Scientist: Which surface of the target does this minibinder cover?

Colleague: A patch of helices and loops on a bacterial ABC transporter protein, where aromatic and aliphatic side chains lie among charged ones. All structures and binding outcomes here come from computation, not measurement.

Scientist: The target sequence is MNALETRNVTKQYATHKALDSVSITIPEKTIYGLLGPNGAGKTTLIRIINQIINAEAGSIEIFGEPLQEKHVGIIGYLPEERGLYKKMKVGDQLMYLAQLKGLNRKDAFARIKVWLEKFEIKDWWNKKVEDLSKGMAQKVQFISTVMHEPRLIILDEPFSGFDPVNAQLITEKILELKENGSTIIFSTHRMETVESLCDHIALINKSKKNSGGAQNPGKGTVQNQHICNRT

The starting binder is FDEEVRDVRTILDPFEDFFEHFSGELDKEDKSRLSRRFKRIKSSFNSAAANGTDEDLPKIRSQLNRLFQELKFAIQ

Co-folded model of the target and the binder:
């Protein structure tokens, strides 16, 4: 079954097409890479999937259903620009975001506690976000993305600015989420990230999915190379 | 019903603080557009809470979640 299917998705701005008939099929329970240069349309596609902006043409299905407002509750989205509200305490902000996704207070607290334990940061509950280092804030933002147990996780340039230790930790948690049944989409411009982590890739260039020209019916990709290059 | 109203209010009230905090980072058009949407959501919530009859509370939660995502996008 497919977690995501886009069919001829087109996004038109006043003077240019940001997406030009983009069709992508993403199987469930995979790590899928959207590779391409900045400005090629990766973030535009992600924003459409998250219903931040609308497409002019085409269709999108999430787990076999047409994209609709209820899907925001099963998607975890980590945007490239990572803004937490700096004046809230970590625990308060995570509780707020979990409840915004539909969790009640008891379930939100329980899930946040588990994730803080996984990152060995239980004592950060009462720290203000503004007092966190960049690496500390990145961990909190990752938790905010995954704590409601989304079926589809979308990570836009998730390793930008991470130090190697935090990058490895986040990678381990992403692999755990995949093993537990989540589908993960990476947006990146870095080939080494794709080679080390993704099961499948799509190349996006100049507002189009670039498949390399050949219509290969599944034999051109080694599906079970879940990590292309672990470096 | 009263617990459901309280749960939604718990989400709604901090959103106003978020909006006021970030309003200086928005251009005039985004500030006006998002402010109008937030006012409509508050009005719908107040109506649902006052009338005591409403399946609209889950819808209000979804609308607020979507507005929150748009606010975060607009300030980037």
């Amino acid at each position: 079954m497919n977690a995501l299917e886009t069919r001829n998705v087109t996004k038109q701005y006043a003077t240019h097409k940001a997406l030009d008939s983009v069709s992508i099929t993403i199987p469930e329970k995979t790590i899928y890479g959207l590779l391409g240069p900045n400005g090629a349309g990766k973030t535009t596609l992600i924003r459409i999937i998250n219903q931040i902006i609308n497409a002019e043409a085409g269709s999108i299905e999430i787990f076999g259903e047409p994209l609709q407002e209820k899907h925001v509750g099963i998607i975890g989205y980590l945007p490239e620009e990572r803004g937490l509200y700096k004046k809230m305490k970590v625990g308060d902000q995570l509780m707020y975001l979990a409840q915004l996704k539909g969790l009640n207070r008891k379930d939100a607290f329980a899930r946040i506690k588990v994730w803080l334990e996984k990152f060995e940061i239980k004592d950060w509950w009462n720290k203000k976000v503004e007092d966190l280092s960049k690496g500390m804030a990145q961990k909190v933002q990752f938790i905010s993305t995954v704590m409601h147990e989304p079926r589809l996780i979308i990570l836009d340039e998730p390793f930008s600015g991470f130090d190697p230790v935090n990058a490895q930790l986040i990678t381990e948690k992403i692999l755990e989420l995949k093993e537990n049944g989540s589908t993960i989409i990476f947006s990146t411009h870095r080939m080494e990230t794709v080679e080390s982590l993704c099961d499948h890739i799509a190349l996006i260039n100049k507002s189009k999915k670039n498949s390399g020209g050949a219509q290969n019916p599944g034999k051109g990709t080694v599906q079970n190379q879940h990590i292309c290059n672990r470096t | 019903f009263d617990e459901e109203v309280r749960d939604v209010r718990t989400i709604l009230d901090p959103f106003e603080d978020f909006f006021e905090h970030f309003s200086g980072e928005l251009d005039k058009e985004d500030k006006s557009r998002l402010s109008r949407r937030f006012k409509r959501i508050k009005s719908s919530f107040n109506s649902a809470a006052a009338n005591g009859t409403d399946e609209d509370l889950p819808k209000i939660r979804s609308q607020l979640n979507r507005l929150f995502q748009e606010l975060k996008f607009a300030i980037q």

What do Pro14Thr in binder helix 1 and Phe73Tyr in helix 3 do?

Colleague: Together they are predicted to improve binding greatly. Thr14 lies against target Tyr96, as proline did, while Tyr73 keeps target Arg47 and Ile52 and adds Ile53. Removing proline may relax the helix, though neither substitution is tested alone. This variant becomes the incumbent, the best design so far.

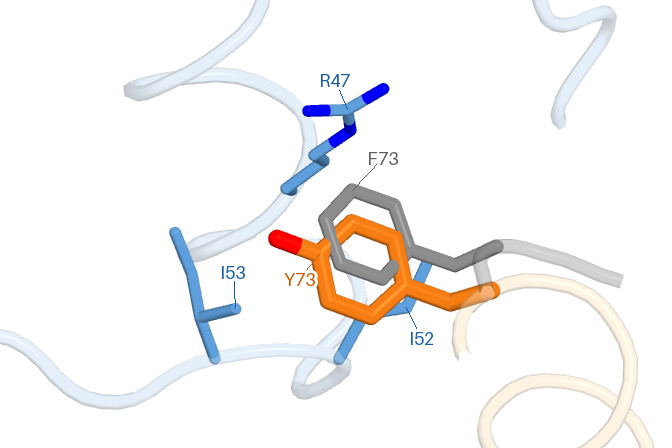
Phe73Tyr beside target Arg47, Ile52 and Ile53, with the old side chain gray, the new one orange and target residues blue. These views use one predicted model apiece and draw its polar contacts as dashes; the text goes by what most predictions agree on, which may be fewer bonds.

Scientist: What about Ser62Gln with Asn65Phe, both in helix 3?

Colleague: Predicted binding is sharply reduced. Gln62 settles against target Glu69, Lys70 and Val72, which serine only grazed, and Phe65 adds target Lys101. Binder Tyr73 loses target Arg47, but the contacts hardly explain such a drop.

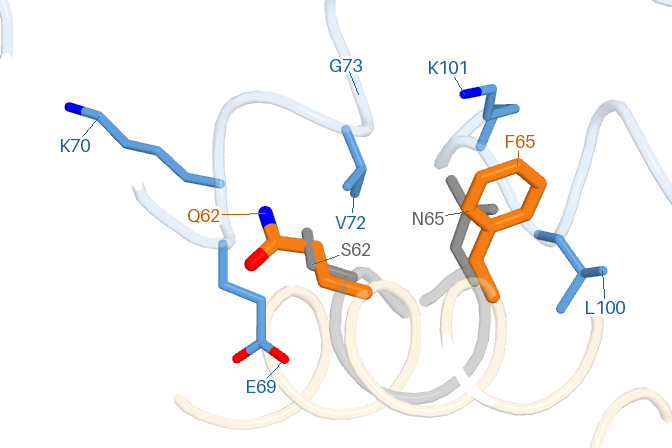
Asn65Phe and Ser62Gln near target Glu69, Lys70, Val72, Leu100 and Lys101.

Scientist: Suppose Ser62Gln comes with Arg66Ile, plus His21Asp and Phe22Leu in helix 1?

Colleague: That is a better predicted binder, and all four carry forward. Asp21 keeps histidine's contact with target Tyr85, adding a hydrogen bond to it and a salt bridge to target Lys87, while Leu22 lets go of Tyr85. Ile66 trades arginine's salt bridge with target Glu69 and backbone hydrogen bond at Gln51 for packing that includes Val72, which Gln62 also meets. The credit can't be divided.

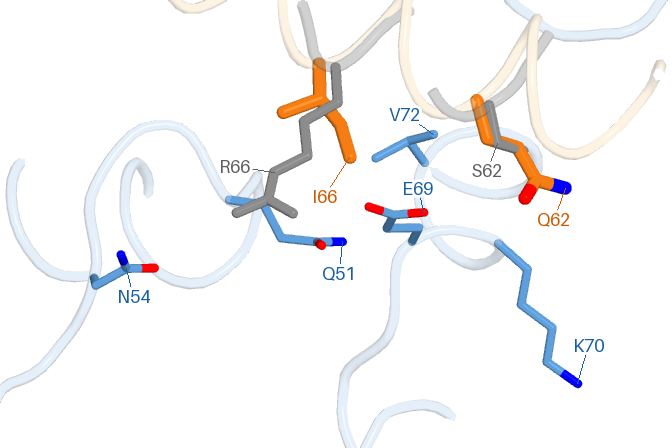
Arg66Ile and Ser62Gln beside target Gln51, Glu69, Lys70 and Val72.

Scientist: And Asp21Leu with Ile66Ala at two of those positions?

Colleague: The variant underperforms badly in silico. Leucine cannot reproduce aspartate's polar bonds to target Tyr85 and Lys87, and alanine is too short for target Gln51 and Val72. Both helices probably lose grip.

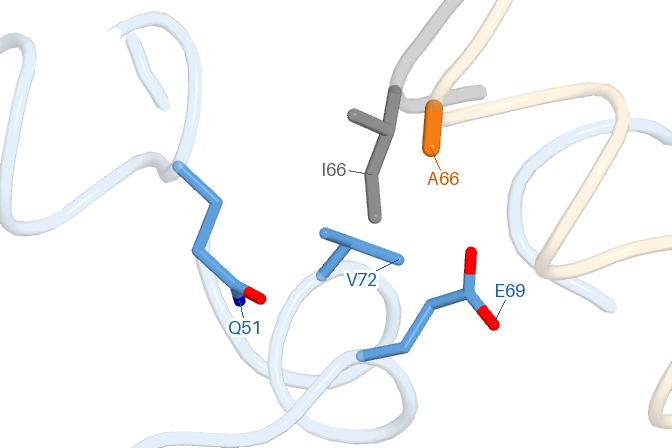
Ile66Ala facing target Gln51, Glu69 and Val72.

Scientist: How does Asp21Ser fare with Gln69Val in helix 3?

Colleague: It is expected to be a much weaker binder. Val69 touches target Ile52 as glutamine did, but Ser21, though polar, holds neither Tyr85 nor Lys87. I infer that aspartate's charge and reach matter, although valine's low helix propensity could contribute.

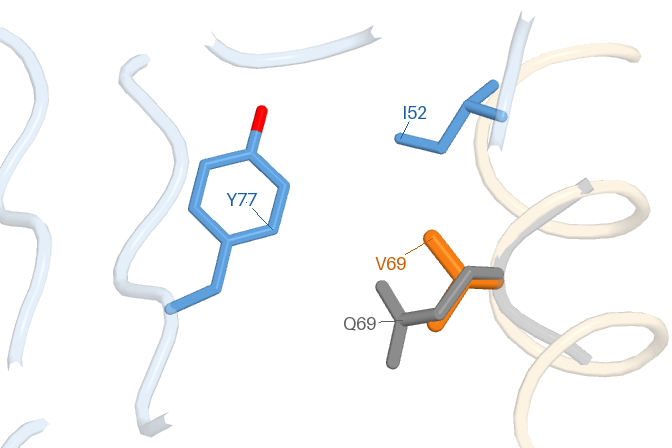
Gln69Val near target Ile52 and Tyr77.

Scientist: Take Phe15Ile and Phe18Tyr in helix 1, Glu70Asp in helix 3 and Gln76Asn at the tail.

Colleague: These are predicted to impair binding severely. Tyr18 keeps target Tyr85 but loses Met88 and Tyr96, perhaps because its hydroxyl suits that greasy spot poorly. Ile15 gains packing on Tyr96, Asp70 stays on target Ile52, and the shorter Asn76 slips away from target Glu81.

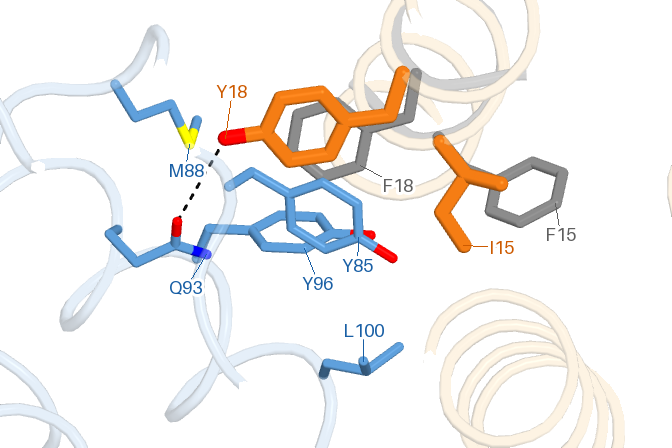
Phe18Tyr and Phe15Ile near target Tyr85, Met88 and Tyr96.

Scientist: What does Lys72Ile, in helix 3, do alone?

Colleague: Predicted binding is essentially unchanged. Isoleucine rests on target Gly83, which lysine only brushed, but that seems to add little. The incumbent stays.

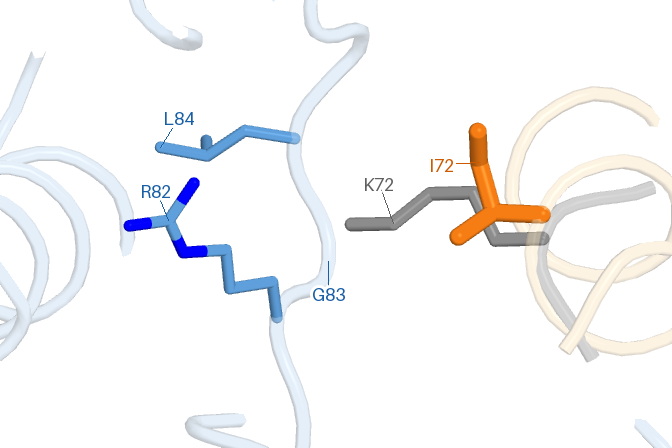
Lys72Ile beside target Arg82, Gly83 and Leu84.

Scientist: And Asp7Glu in helix 1 with Asn65Phe?

Colleague: Predicted binding stays about level. The longer Glu7 reaches target Asn104 and hydrogen-bonds to the Arg105 backbone, while Phe65 again adds Lys101 to asparagine's partners, Val72 and Leu100. So phenylalanine can be accommodated, and its earlier drop apparently depends on context.

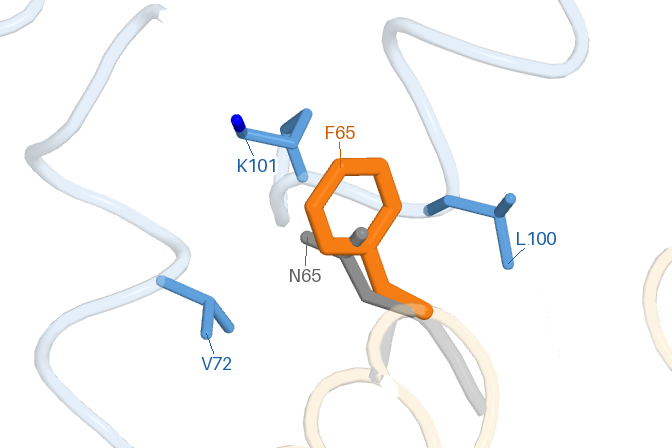
Asn65Phe against target Val72, Leu100 and Lys101.

Scientist: What happens with Asp7Trp, Phe18Trp, Asn65Leu and Ile66Lys?

Colleague: That makes a far poorer predicted binder. Trp7 adds target Gln99, Trp18 keeps phenylalanine's partners and Leu65 adds Lys101, but Lys66 loses Glu69 and Val72. Binder Arg61 also loses its hydrogen bonds to the target backbone at Gln99 and Leu103. The added bulk may shift the helices.

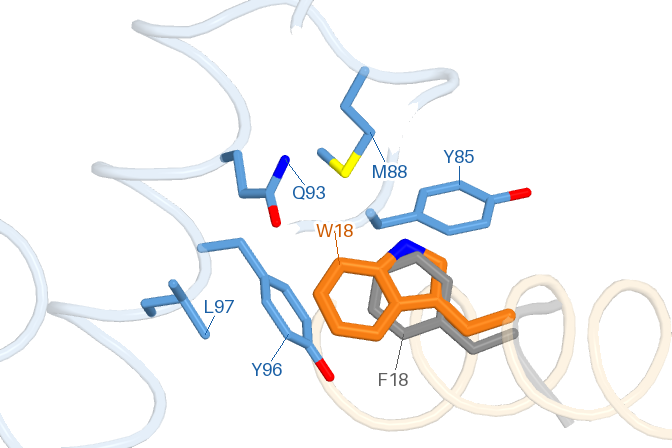
Phe18Trp among target Tyr85, Met88 and Tyr96.

Scientist: Consider Ile11His, Phe18Ser and Asp21Leu in helix 1, with Phe68Trp in helix 3.

Colleague: Predicted binding is drastically reduced, and the model cannot place the binder reliably. In the incumbent, Ile11, Phe18 and Phe68 cluster around target Tyr96. Disturbing them while removing Asp21's salt bridge plausibly leaves too little to anchor the complex.

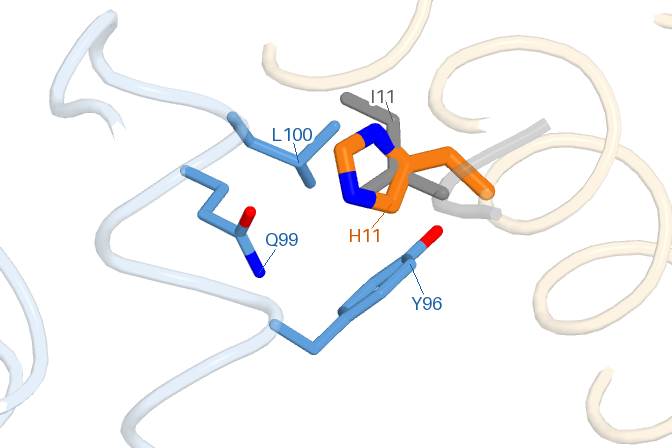
Ile11His near target Tyr96, Gln99 and Leu100.

Scientist: And Ile11His with Phe15Ile, Asn65Tyr and Lys72Trp?

Colleague: It underperforms by a wide margin in silico. Tyr65 hydrogen-bonds to target Lys101 and Trp72 to the Arg82 backbone, while Ile15 scarcely meets the target. But His11 loses isoleucine's contact with Gln99, binder Phe68 leaves Tyr96, and Arg61's backbone bonds go. New peripheral bonds apparently cannot offset a disturbed center.

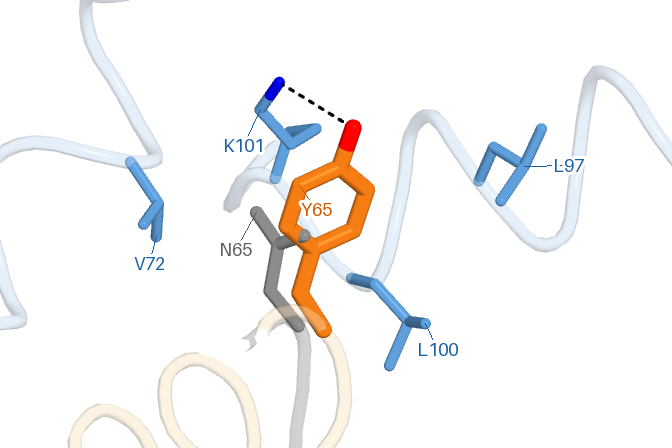
Asn65Tyr beside target Val72, Leu100 and Lys101.

Scientist: What about Phe18Ile by itself?

Colleague: It is predicted to improve binding, and becomes the incumbent. Isoleucine keeps target Tyr85 and Tyr96 and gives up Met88, which binder Thr14 now touches. A compact hydrophobic side chain may let helix 1 sit more snugly, and here the effect belongs to one substitution.

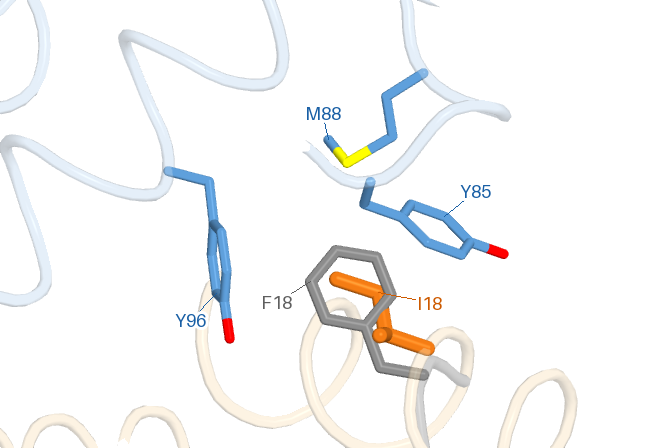
Phe18Ile among target Tyr85, Met88 and Tyr96.

Scientist: How do Asp7Glu, Gln62Tyr, Asn65Gln and Lys72Arg compare?

Colleague: The variant is expected to be a weaker binder. Glu7 meets target Asn104, Tyr62 keeps glutamine's partners, Gln65 hydrogen-bonds to Lys101, and Arg72 retains the backbone bond lysine now makes to Gly83. Losses elsewhere may outweigh this: binder Thr14 leaves Met88, Arg61 leaves Leu103, and Tyr73 leaves Ile53.

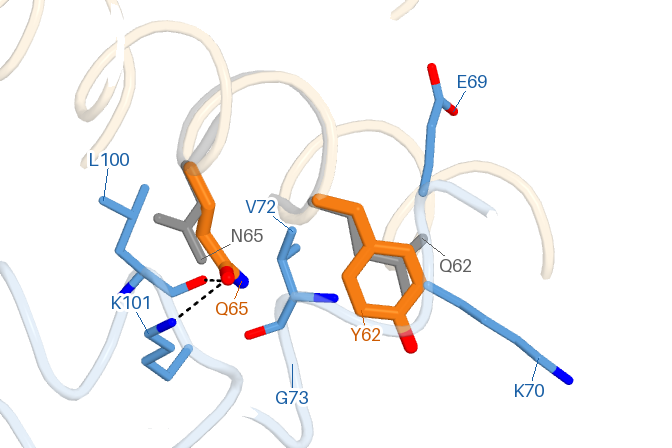
Gln62Tyr and Asn65Gln near target Glu69, Lys70, Val72, Leu100 and Lys101.

Scientist: And Phe15Tyr and Asp21Tyr in helix 1, with Arg61Trp and Tyr73Gln in helix 3?

Colleague: They are predicted to impair binding heavily, leaving no trustworthy docked arrangement. The variant gives up Asp21's negative charge, the Arg61 guanidinium that bonds to the target backbone, and the Tyr73 ring lying on target Ile52 and Ile53. Any of these could matter, as could Tyr15.

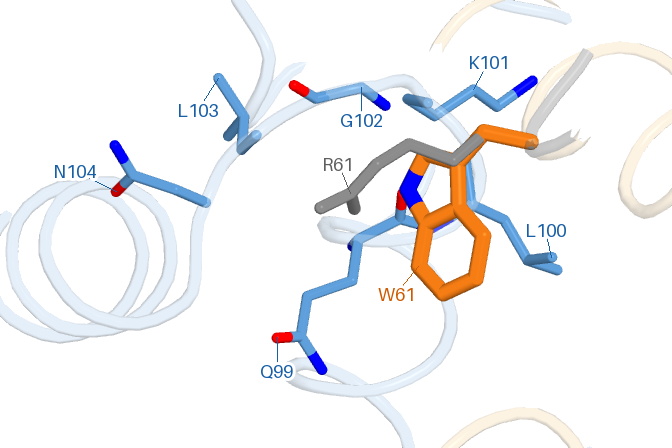
Arg61Trp, with the variant laid onto the earlier design's pose, near target Gln99, Gly102 and Leu103.

Scientist: What do Gln63Arg and Glu70Gln do in helix 3?

Colleague: They leave predicted binding about the same. Arg63 replaces a hydrogen bond to target Glu69 with a salt bridge, and Gln70 stays on Ile52 while bonding to the Gln51 backbone. Competition from water may limit what such bonds add.

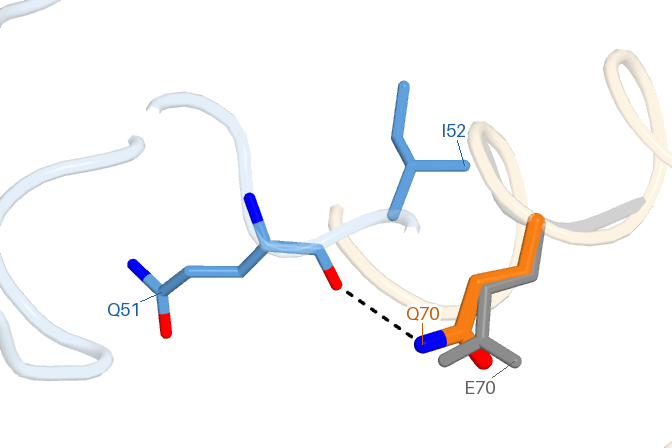
Glu70Gln beside target Gln51 and Ile52.

Scientist: And Phe15Arg with Lys72Gln?

Colleague: That is a much poorer predicted binder, with no dependable placement on the target. Lys72 bonds to the target Gly83 backbone in the incumbent, but isoleucine is tolerated there earlier, so I suspect Arg15. Phe15 only skims target Tyr96 and may instead support the binder's own core, where a charge would be costly.

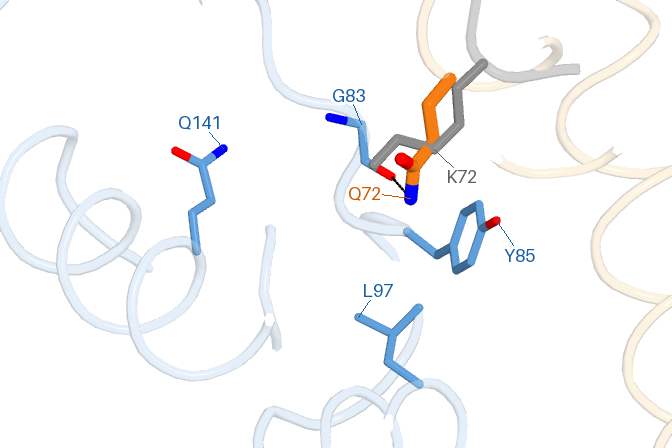
Lys72Gln near target Gly83 and Tyr85.

Scientist: What if Gln63Arg is paired with Asn65Phe?

Colleague: Predicted binding shows no real change. Arg63 again forms a salt bridge with target Glu69, and Phe65 again extends to Lys101. Neither is carried forward.

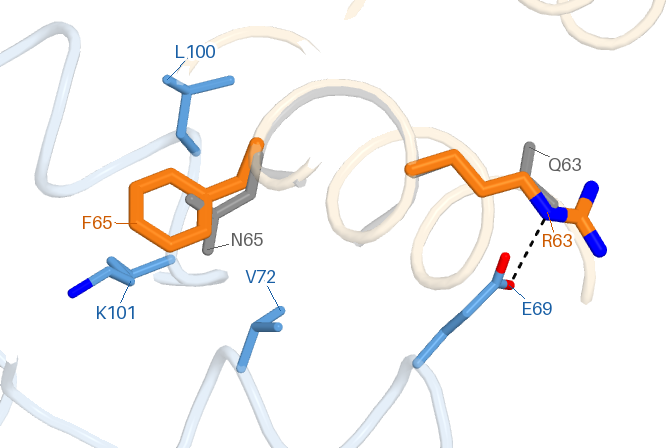
Asn65Phe and Gln63Arg near target Glu69, Val72, Leu100 and Lys101.

Scientist: And Ile11His with Phe15Ala?

Colleague: Predicted binding falls steeply. His11 keeps isoleucine's partners, and Ala15, like phenylalanine, hardly touches the target. Yet binder Ile18 loses target Tyr96, Asn65 loses Leu100, and Arg61 loses its bond to Leu103. A more polar residue at 11 or a cavity at 15 could loosen the whole fit.

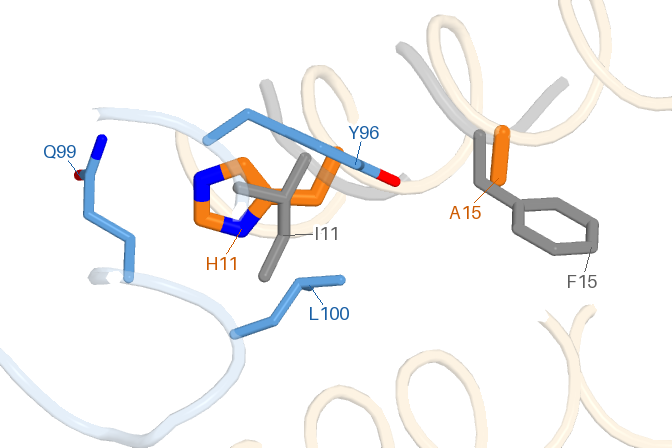
Ile11His and Phe15Ala near target Tyr96, Gln99 and Leu100.

Scientist: Which design is best overall?

Colleague: The one carrying Pro14Thr, Phe18Ile, His21Asp, Phe22Leu, Ser62Gln, Arg66Ile and Phe73Tyr. It far outperforms the start in silico, with a confidently modelled interface.

Its sequence is FDEEVRDVRTILDTFEDIFEDLSGELDKEDKSRLSRRFKRIKSSFNSAAANGTDEDLPKIRQQLNILFQELKYAIQ

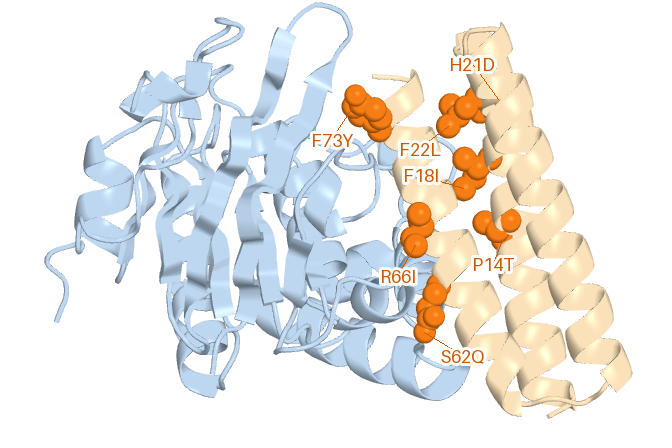
The final complex, with the target pale blue, the binder pale orange and side chains that differ from the start as orange spheres.

Scientist: So what does this target want from a binder?

Colleague: The predictions favor a hydrophobic center, with binder Ile11, Ile18 and Phe68 around target Tyr96 and Leu100, and Thr14 against Met88. Around it they favor aspartate at 21 for target Tyr85 and Lys87, arginine at 61 for the backbone at Gln99 and Leu103, Gln62 and Ile66 over Val72, and tyrosine at 73 on Ile52 and Ile53. Only Phe18Ile improves predicted binding on its own; the rest is inferred from combinations.

They disfavor replacing Ile11, Phe15 or Asp21, since every variant doing so fares far worse, though always with other substitutions. Small or charged replacements for Ile66 also look risky, and extra contacts at 7, 63, 65, 70 and 72 bring no predicted gain.